# Nanobody recognition of an acylphosphatase: a case study

The target is an acylphosphatase from Verrucomicrobiota.

Target sequence: MKKRLRAIYSGRVQGVGFRATVARLARHFPLEGAIWNRRDGRVELVVEGEQSAIAGLLDAIRDTHLAPWIDSVDVLWEEPTNQLRGFSISWEEDLHSGC

Starting nanobody: QVQLVESGGGLVQAGGSLRLSCAASGRTFSLASMGWFRQAQGKEREFVATILIGIKMRYYTNSVKGRFTISRDDATNTVYLQMNSLKPEDTAIYYCAAGRSDNIESVEEEDQYDYWGQGTQVTVSS

Co-folded model of the target and the binder:
């Protein structure tokens, strides 16, 4: 069953290649999504796919060299939009809002 | 064995705030998750929020998005639920739950949680 997850990463996550790293990892999973920098210094990720694929991506992110720079992650399950295509790095205000 | 004690419930007006606390005692070193479920009168108990301790992830059900914040004090093994912008539909008994698993795929399932508190009543009047 298709699910949608929103994750907001806090820590030293901007300007360190985090978005590019996540986008590269995401190619190994059958999911669509987008990742972008927030103005408040956090990084926001949305993904749609099977729950196990989403969990796999989150695990892969935790296993990277960037993991020590992540202070916390706020996660929310949402209703799928079915409007995401591929996996992209996006700009904040053009974004995949859950609202 | 782990014991969970909730506190902080009560009666509050719609739009108000409450902060629930859940203190864990006993063999708490084995805990990988702590969170909150709630049960309104006549309904099944439902997931609210949880924190996966070792991986520092916080999960929320959709109906509390932007209004509730879960947090944990590692030194005291206490988990908090800050509830803002309360609505009458938030009225329920709130149960603290703790488990030895941090399986992200089952965070909303009651069987991931091995230990349960007795609950604290939250009543939101209109």
């Amino acid at each position: 069953m298709k699910k949608r997850l929103r994750a907001i990463y806090s820590g030293r996550v901007q300007g360190v290649g985090f978005r590019a790293t996540v986008a590269r990892l995401a190619r190994h999973f059958p999911l669509e999504g987008a990742i972008w920098n927030r103005r408040d210094g956090r990084v926001e990720l949305v993904v749609e796919g099977e729950q196990s694929a989403i969990a796999g991506l989150l695990d892969a992110i935790r296993d990277t060299h960037l993991a020590p720079w992540i202070d916390s992650v706020d996660v929310l399950w949402e209703e799928p939009t079915n409007q995401l295509r591929g996996f992209s790095i996006s700009w904040e205000e053009d974004l995949h809002s859950g609202c | 064995q782990v014991q969970l004690v909730e506190s902080g419930g009560g009666l509050v007006q719609a739009g108000g705030s409450l902060r629930l606390s859940c203190a864990a005692s006993g063999r708490t070193f084995s805990l990988a998750s702590m969170g909150w479920f709630r049960q309104a009168q006549g309904k099944e108990r439902e997931f609210v929020a949880t924190i996966l301790i070792g991986i520092k992830m916080r999960y929320y059900t959709n109906s509390v998005k932007g209004r509730f914040t879960i947090s944990r004090d590692d030194a005291t093994n206490t988990v908090y639920l800050q509830m803002n912008s309360l609505k009458p539909e938030d009225t329920a008994i709130y149960y603290c739950a703790a488990g030895r698993s941090d399986n992200i795929e089952s965070v909303e399932e009651e069987d991931q949680y091995d230990y349960w508190g007795q609950g604290t009543q939250v009543t939101v009047s209109s």

All structures and binding outcomes described here were computed from models of the two proteins together; none was measured.

## Round 1: I55D + K56A

Two neighbours in CDR2, the nanobody's second binding loop, were mutated in the starting design. With I55D + K56A, this binder was predicted to grip the target worse than the starting design, which remained the best design so far. The model could not place either loop reliably on the target, before or after, so no contact can be cited. I55D put a negative charge where there had been a greasy side chain, and K56A cut a long, positively charged one down to a methyl group. Losing the lysine's charge may have hurt, but the pair was tested only together.

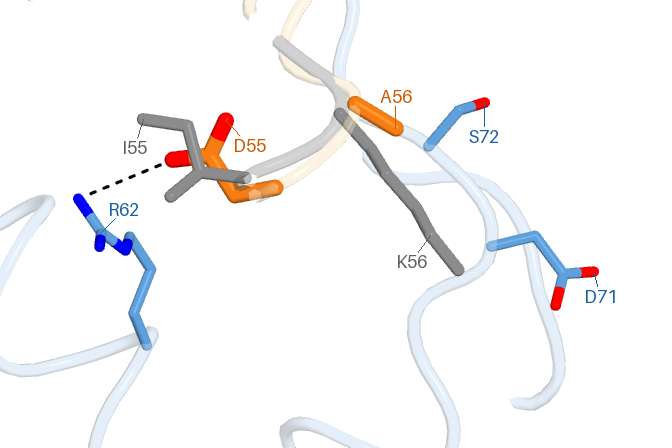
I55D and K56A in close-up, with the old side chains in gray, the new ones in orange and target residues R62, D71 and S72 in blue. Here and below, any dashes link polar atoms that lie close in one sampled model; some don't hold up in repeat predictions, and the text doesn't count them.

## Round 2: I55L + K56E

The same two positions of the starting design changed again. The affinity of the I55L + K56E variant probably sank below that of the best design so far, so neither mutation was kept. I55L was mild, swapping one greasy side chain for another of equal size. K56E was drastic, since it reversed the charge. That reversal is the likelier source of the decline, although the loop's position was still too uncertain to show what either residue touched.

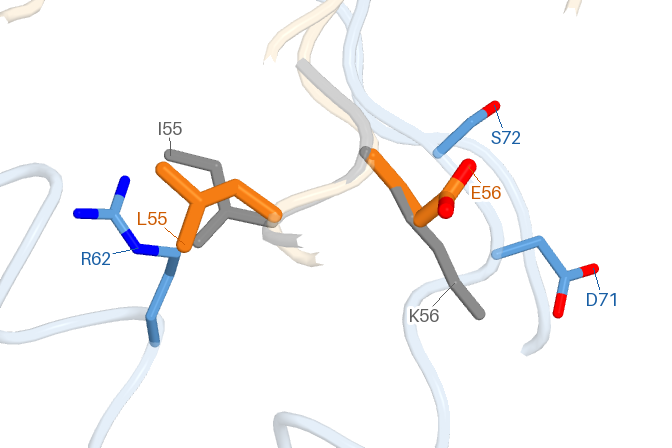
I55L and K56E beside target residues R62, D71 and S72.

## Round 3: M57I + E105L

This round paired a CDR2 position with one in CDR3, the third and most variable loop. Against the target, the M57I + E105L variant was predicted to perform on par with the best design so far, and the starting design was retained. M57I kept a greasy side chain but gave it a branched, stiffer shape. E105L was the larger change in character, from a negative charge to a hydrocarbon. The model gave no dependable contacts for either, so the tie could reflect two neutral mutations or two opposing effects.

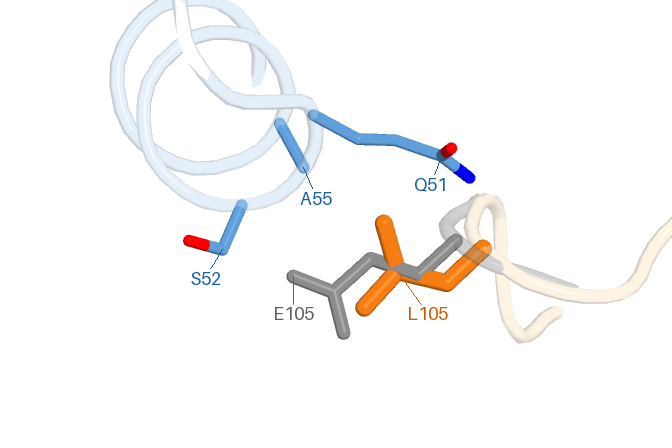
E105L beside target residues Q51, S52 and A55.

## Round 4: R58A

A single mutation was made in CDR2 of the starting design: R58A. The predicted outcome for binding was a decline, and R58 stayed. Alanine has neither the arginine's length, nor its charge, nor its ability to form hydrogen bonds. With nothing else altered, the drop belongs to this position, and the loss of polar character is a reasonable suspect. Which target residue the arginine had served could not be read from the uncertain model.

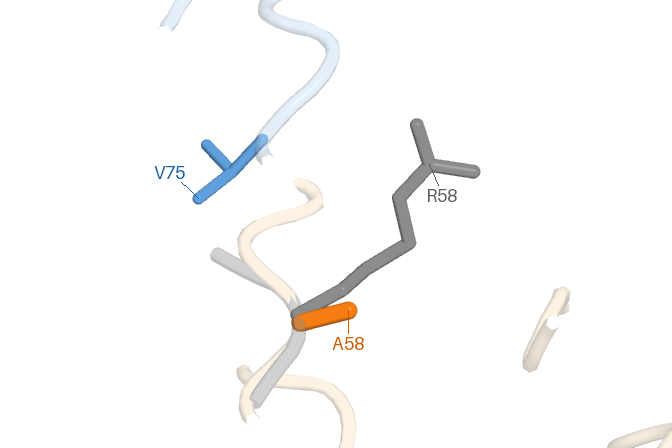
R58A beside target residue V75, with the old binder laid onto the new pose.

## Round 5: R58K + V107E

In the R58K + V107E variant, the bond with the target was predicted to be weaker than in the best design so far, and the starting design stood. R58K preserved the positive charge in CDR2, while V107E placed a negative charge on a greasy CDR3 position. If the lysine contributed to the decline, then a positive charge alone does not satisfy position 58. The glutamate could equally be responsible, and the unsettled pose did not separate the two.

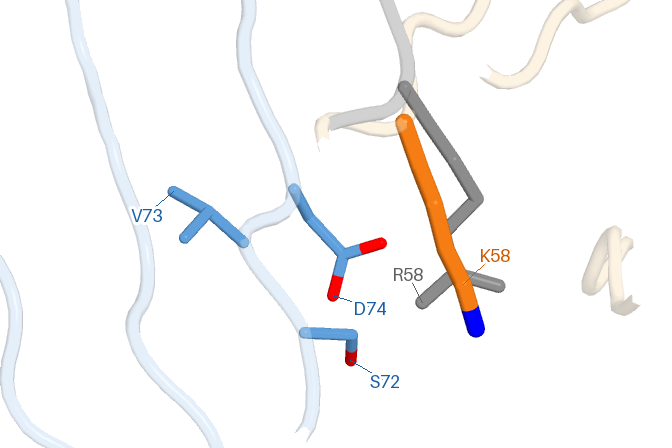
R58K beside target residues S72, V73 and D74.

## Round 6: K56M + S106N

With K56M + S106N, this binder was again expected to grip the target worse than the starting design, which was kept. K56M preserved much of the lysine's length in CDR2 but removed its charge. S106N exchanged one small polar side chain in CDR3 for a somewhat larger one. The loss fits the idea that the charge at position 56 is useful, but no trustworthy contact was available to confirm it, and S106N came along with it.

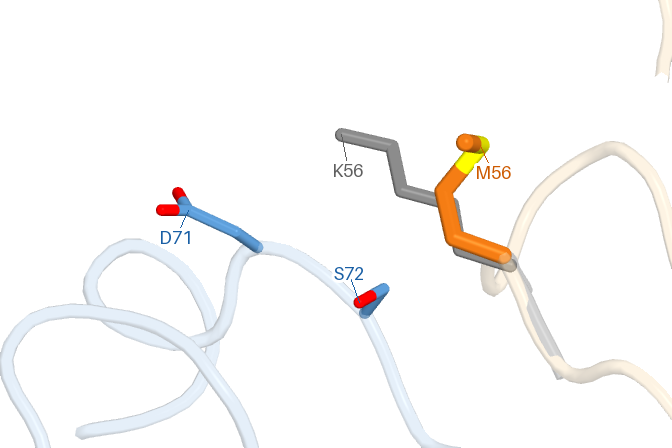
K56M beside target residues D71 and S72.

## Round 7: R58H + E105H

Histidine was placed in both loops of the starting design at once. The affinity of the R58H + E105H variant probably fell below that of the best design so far, and both original residues stayed. At position 58, the ring is shorter than arginine and is mostly uncharged at neutral pH. At position 105, it replaced a negative charge with a bulkier aromatic group. Either change could have been costly, and the modelled interface was too vague to tell which.

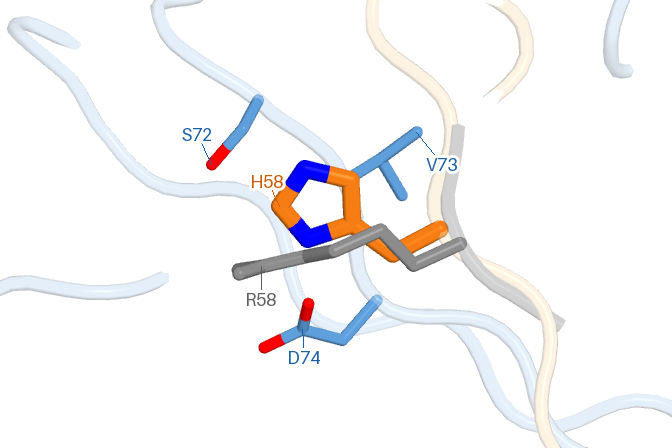
R58H beside target residues S72, V73 and D74.

## Round 8: M57V

A lone CDR2 mutation was made to the starting design: M57V. The predicted outcome for binding was no real change, and methionine was retained. Valine is shorter and branched, but just as greasy. Taken with the earlier level result for M57I + E105L, this suggests that position 57 tolerates different hydrophobic shapes. The contacts, still unreliable, could not test that reading.

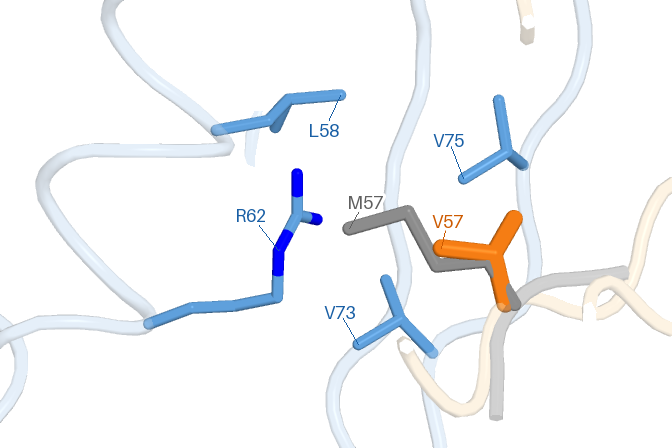
M57V beside target residues L58, R62, V73 and V75.

## Round 9: K56Y + R58M

Against the target, the K56Y + R58M variant was predicted to perform worse than the best design so far, still the starting design. Both mutations removed a positive charge from CDR2, one in favour of a large aromatic ring and the other in favour of a flexible greasy chain. Losing two charged, polar groups is a plausible cause. The model, however, offered no firm contact for either position, and the shares of the two cannot be divided.

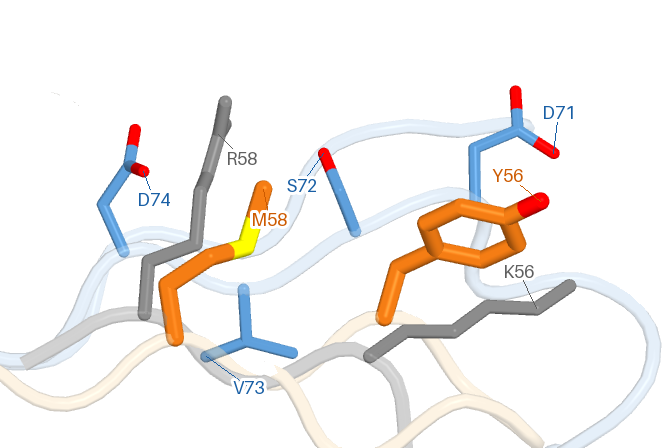
K56Y and R58M beside target residues D71, S72, V73 and D74.

## Round 10: Y59N

One CDR2 residue of the starting design was mutated: Y59N. In this variant, the bond with the target was predicted to be far stronger than in the starting design, and Y59N was carried forward. The tyrosine had no dependable modelled position, whereas N59 was placed with confidence and formed a hydrogen bond to the target's W77. Asparagine is much smaller than tyrosine and still polar, so relief from bulk may have let the loop settle. As the only mutation, Y59N earned the whole predicted gain.

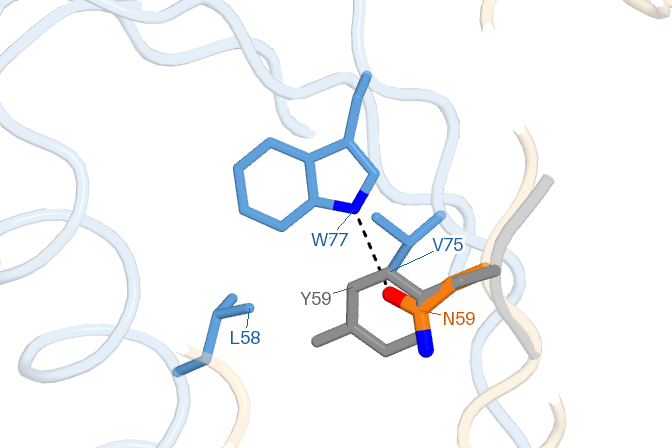
Y59N beside target residues L58, V75 and W77.

## Round 11: I104R + E108Q

With I104R + E108Q, two CDR3 mutations on top of Y59N, the binder was predicted to grip the target far worse, and neither was kept. In the best design so far, I104 nestled against the target's A55 and L58, while E108 formed a salt bridge with the target's K3. The variant had no reliable pose in which to find replacements. Arginine is poorly suited to a greasy contact, and glutamine has no charge with which to pair with a lysine. Which loss mattered more is unknown.

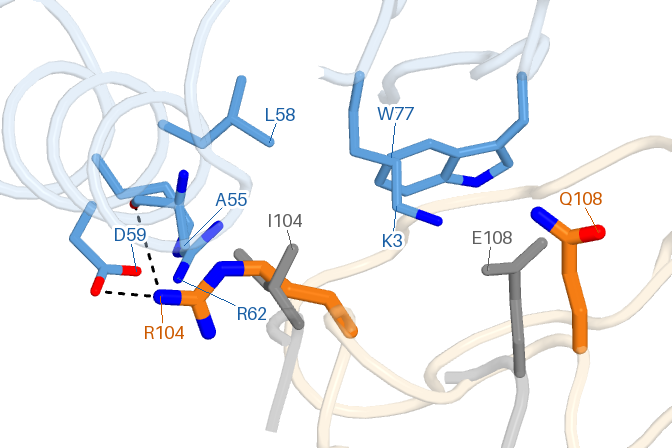
I104R and E108Q beside target residues K3, A55, L58, D59, R62 and W77.

## Round 12: R58L + V107A

The affinity of the R58L + V107A variant probably dropped far below that of the best design so far, which still differed from the start only by Y59N. There, R58 hydrogen-bonded to S72 and formed a salt bridge with D74, while its backbone paired with the backbones of V73 and V75. V107 in CDR3 rested against W77. None of this could be located with confidence in the variant. Leucine cannot replace arginine's polar bonds, which may explain much of the fall, though the trimming of V107 was not tested separately.

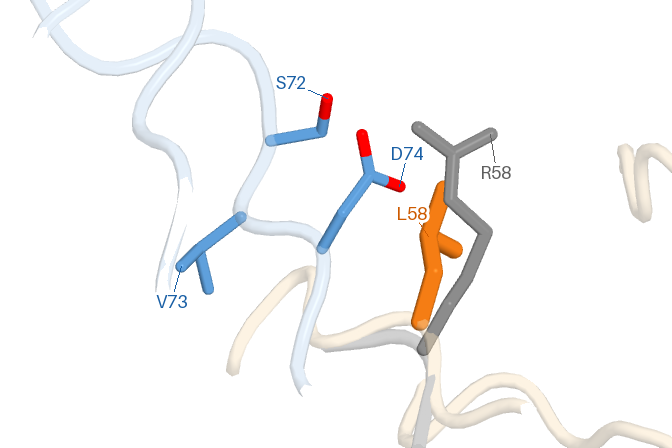
R58L beside target residues S72, V73 and D74.

## Round 13: E105Y

A single CDR3 mutation was made: E105Y. The predicted outcome for binding was a steep decline, and E105 was retained. In the best design so far, E105 used its backbone to hydrogen-bond to the target's Q51 and lay against S52 and A55. The tyrosine variant lost its dependable pose altogether. The large aromatic ring may simply have been too bulky for this spot.

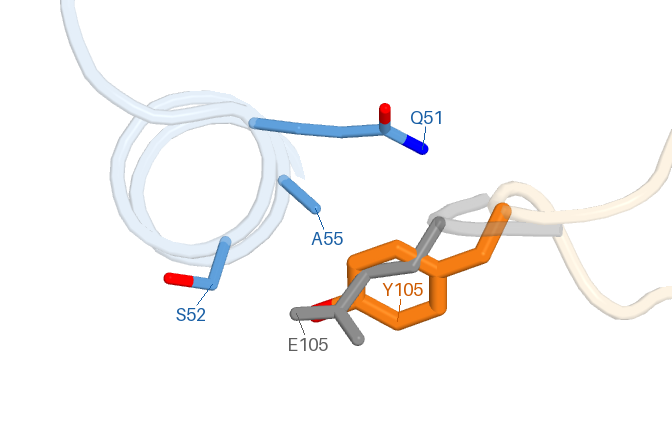
E105Y beside target residues Q51, S52 and A55.

## Round 14: R58N + E105L

Against the target, the R58N + E105L variant was predicted to perform far better than the best design so far, and both mutations joined Y59N. N58 gave up the salt bridge with D74 and the bond to S72, but hydrogen-bonded to D74, lay against it, and kept the backbone pairing with V73 and V75. L105 lost the backbone bond to Q51 and packed on Q51, A55 and W77 instead.

The surroundings shifted too. The side chain of N62 gained a hydrogen bond to W77's backbone, while N59, Y60 and V107 lost their contacts with W77. Leucine's greasy surface suits A55 and W77 and may have helped, but the pair was not separated.

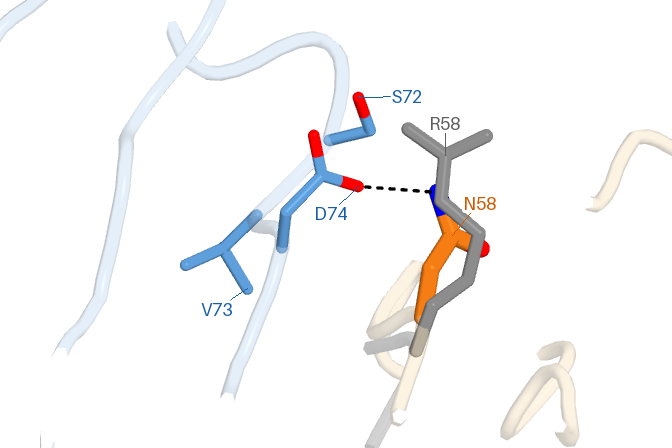
R58N beside target residues S72, V73 and D74.

## Round 15: I55L + L105E

In the I55L + L105E variant, the bond with the target was predicted to be weaker than in the best design so far, and neither mutation was kept. L55 packed against R62 just as I55 had. E105 regained the backbone bond to Q51 and touched S52, but lost W77. K56 and N59 picked up contacts with S72 and V75, while N62 lost its bond to W77's backbone. Trading grease for charge beside W77 is the likelier cost, as the contact at position 55 hardly changed.

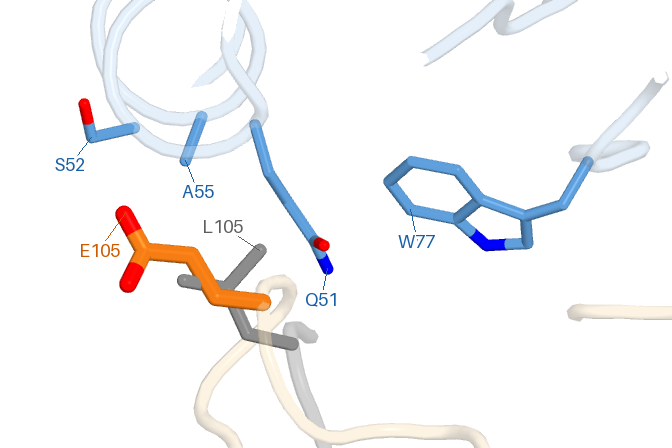
L105E beside target residues Q51, S52, A55 and W77.

## Round 16: I55L + V107A

With I55L + V107A, this binder was predicted to grip the target better than the best design so far, and both mutations were carried forward. L55 again lay against R62, as I55 had. Position 107 made no lasting contact with the target either before or after. The one new contact was N59 resting against V75. These modest changes do not fully explain the gain, nor do they show which mutation produced it.

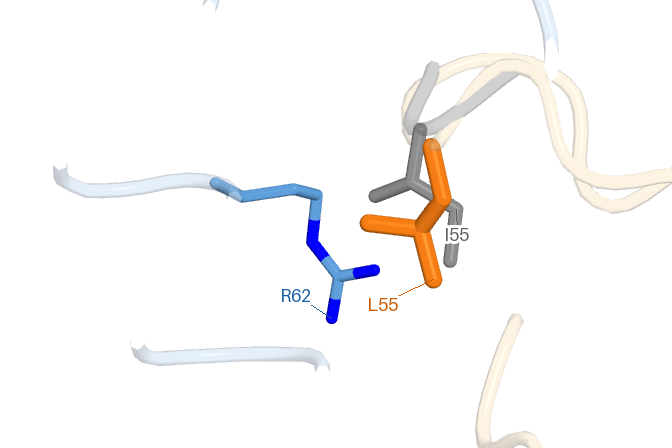
I55L beside target residue R62.

## Round 17: N59S

The affinity of the N59S variant probably stayed level with that of the best design so far, and N59 was kept. Serine is smaller than asparagine but also polar. It made only a fleeting contact with V75, where N59 had packed, and N58 no longer lay against D74. These small losses had no clear predicted cost, which suggests that a small polar residue is enough here.

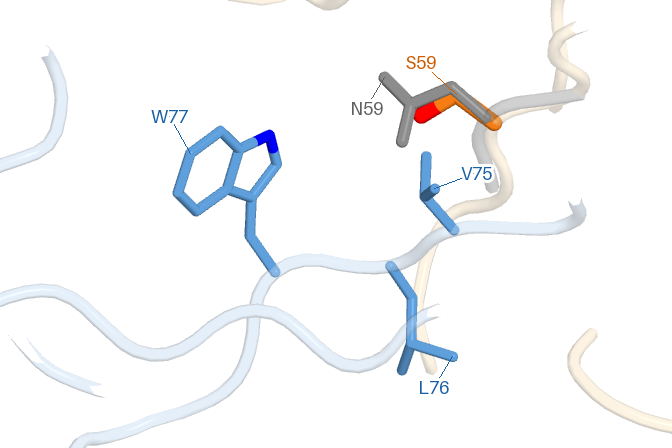
N59S beside target residues V75, L76 and W77.

## The final design

The best design overall was the one from round 16, carrying I55L, R58N, Y59N, E105L and V107A. It was predicted to bind far better than the starting nanobody.

Final nanobody: QVQLVESGGGLVQAGGSLRLSCAASGRTFSLASMGWFRQAQGKEREFVATILIGLKMNNYTNSVKGRFTISRDDATNTVYLQMNSLKPEDTAIYYCAAGRSDNILSAEEEDQYDYWGQGTQVTVSS

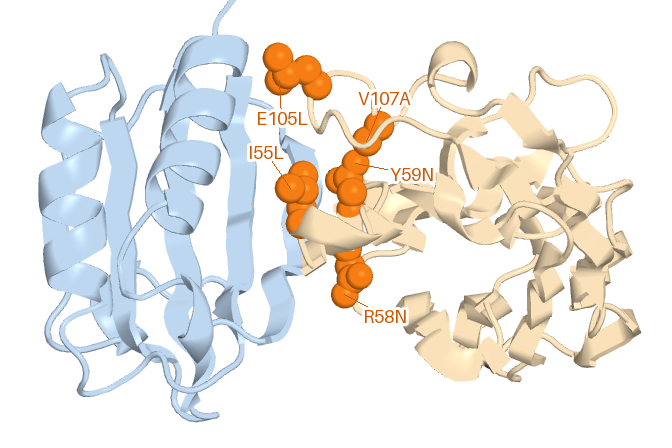
The whole final complex, with the target in pale blue, the binder in pale orange and the side chains that differ from the start as orange spheres.

## What this target wants from a binder

The predictions favor a CDR2 that runs along the target strand from D71 to E78, with CDR3 covering the neighbouring helix near Q51 and A55.

Position 58 is central. Its backbone pairs with V73 and V75, and the predictions favor asparagine, which also bonds to D74. Alanine alone was unfavorable, and lysine, histidine, methionine and leucine all appeared in losing pairs. Position 59 calls for a small polar residue: asparagine far outdid tyrosine, and serine matched it.

Position 57 needs a greasy side chain against V73 and V75, with some freedom of shape. Lysine is the safer choice at 56, where it lies against D71; every replacement lost, though always in company. At 55, leucine or isoleucine can cover R62, while aspartate is a doubtful choice.

In CDR3, position 105 favors leucine against Q51, A55 and W77. Tyrosine is best avoided there, and glutamate looks weaker. Alanine is acceptable at 107 in the final setting, but its own contribution is unproven. Caution is also due at 104 and 108, where losing a greasy residue and an acid together was costly.

At the edge of CDR2, N62 is worth keeping for its bond to W77's backbone, and K65 for its salt bridge with E78, even though K65 sits near the like-charged R6.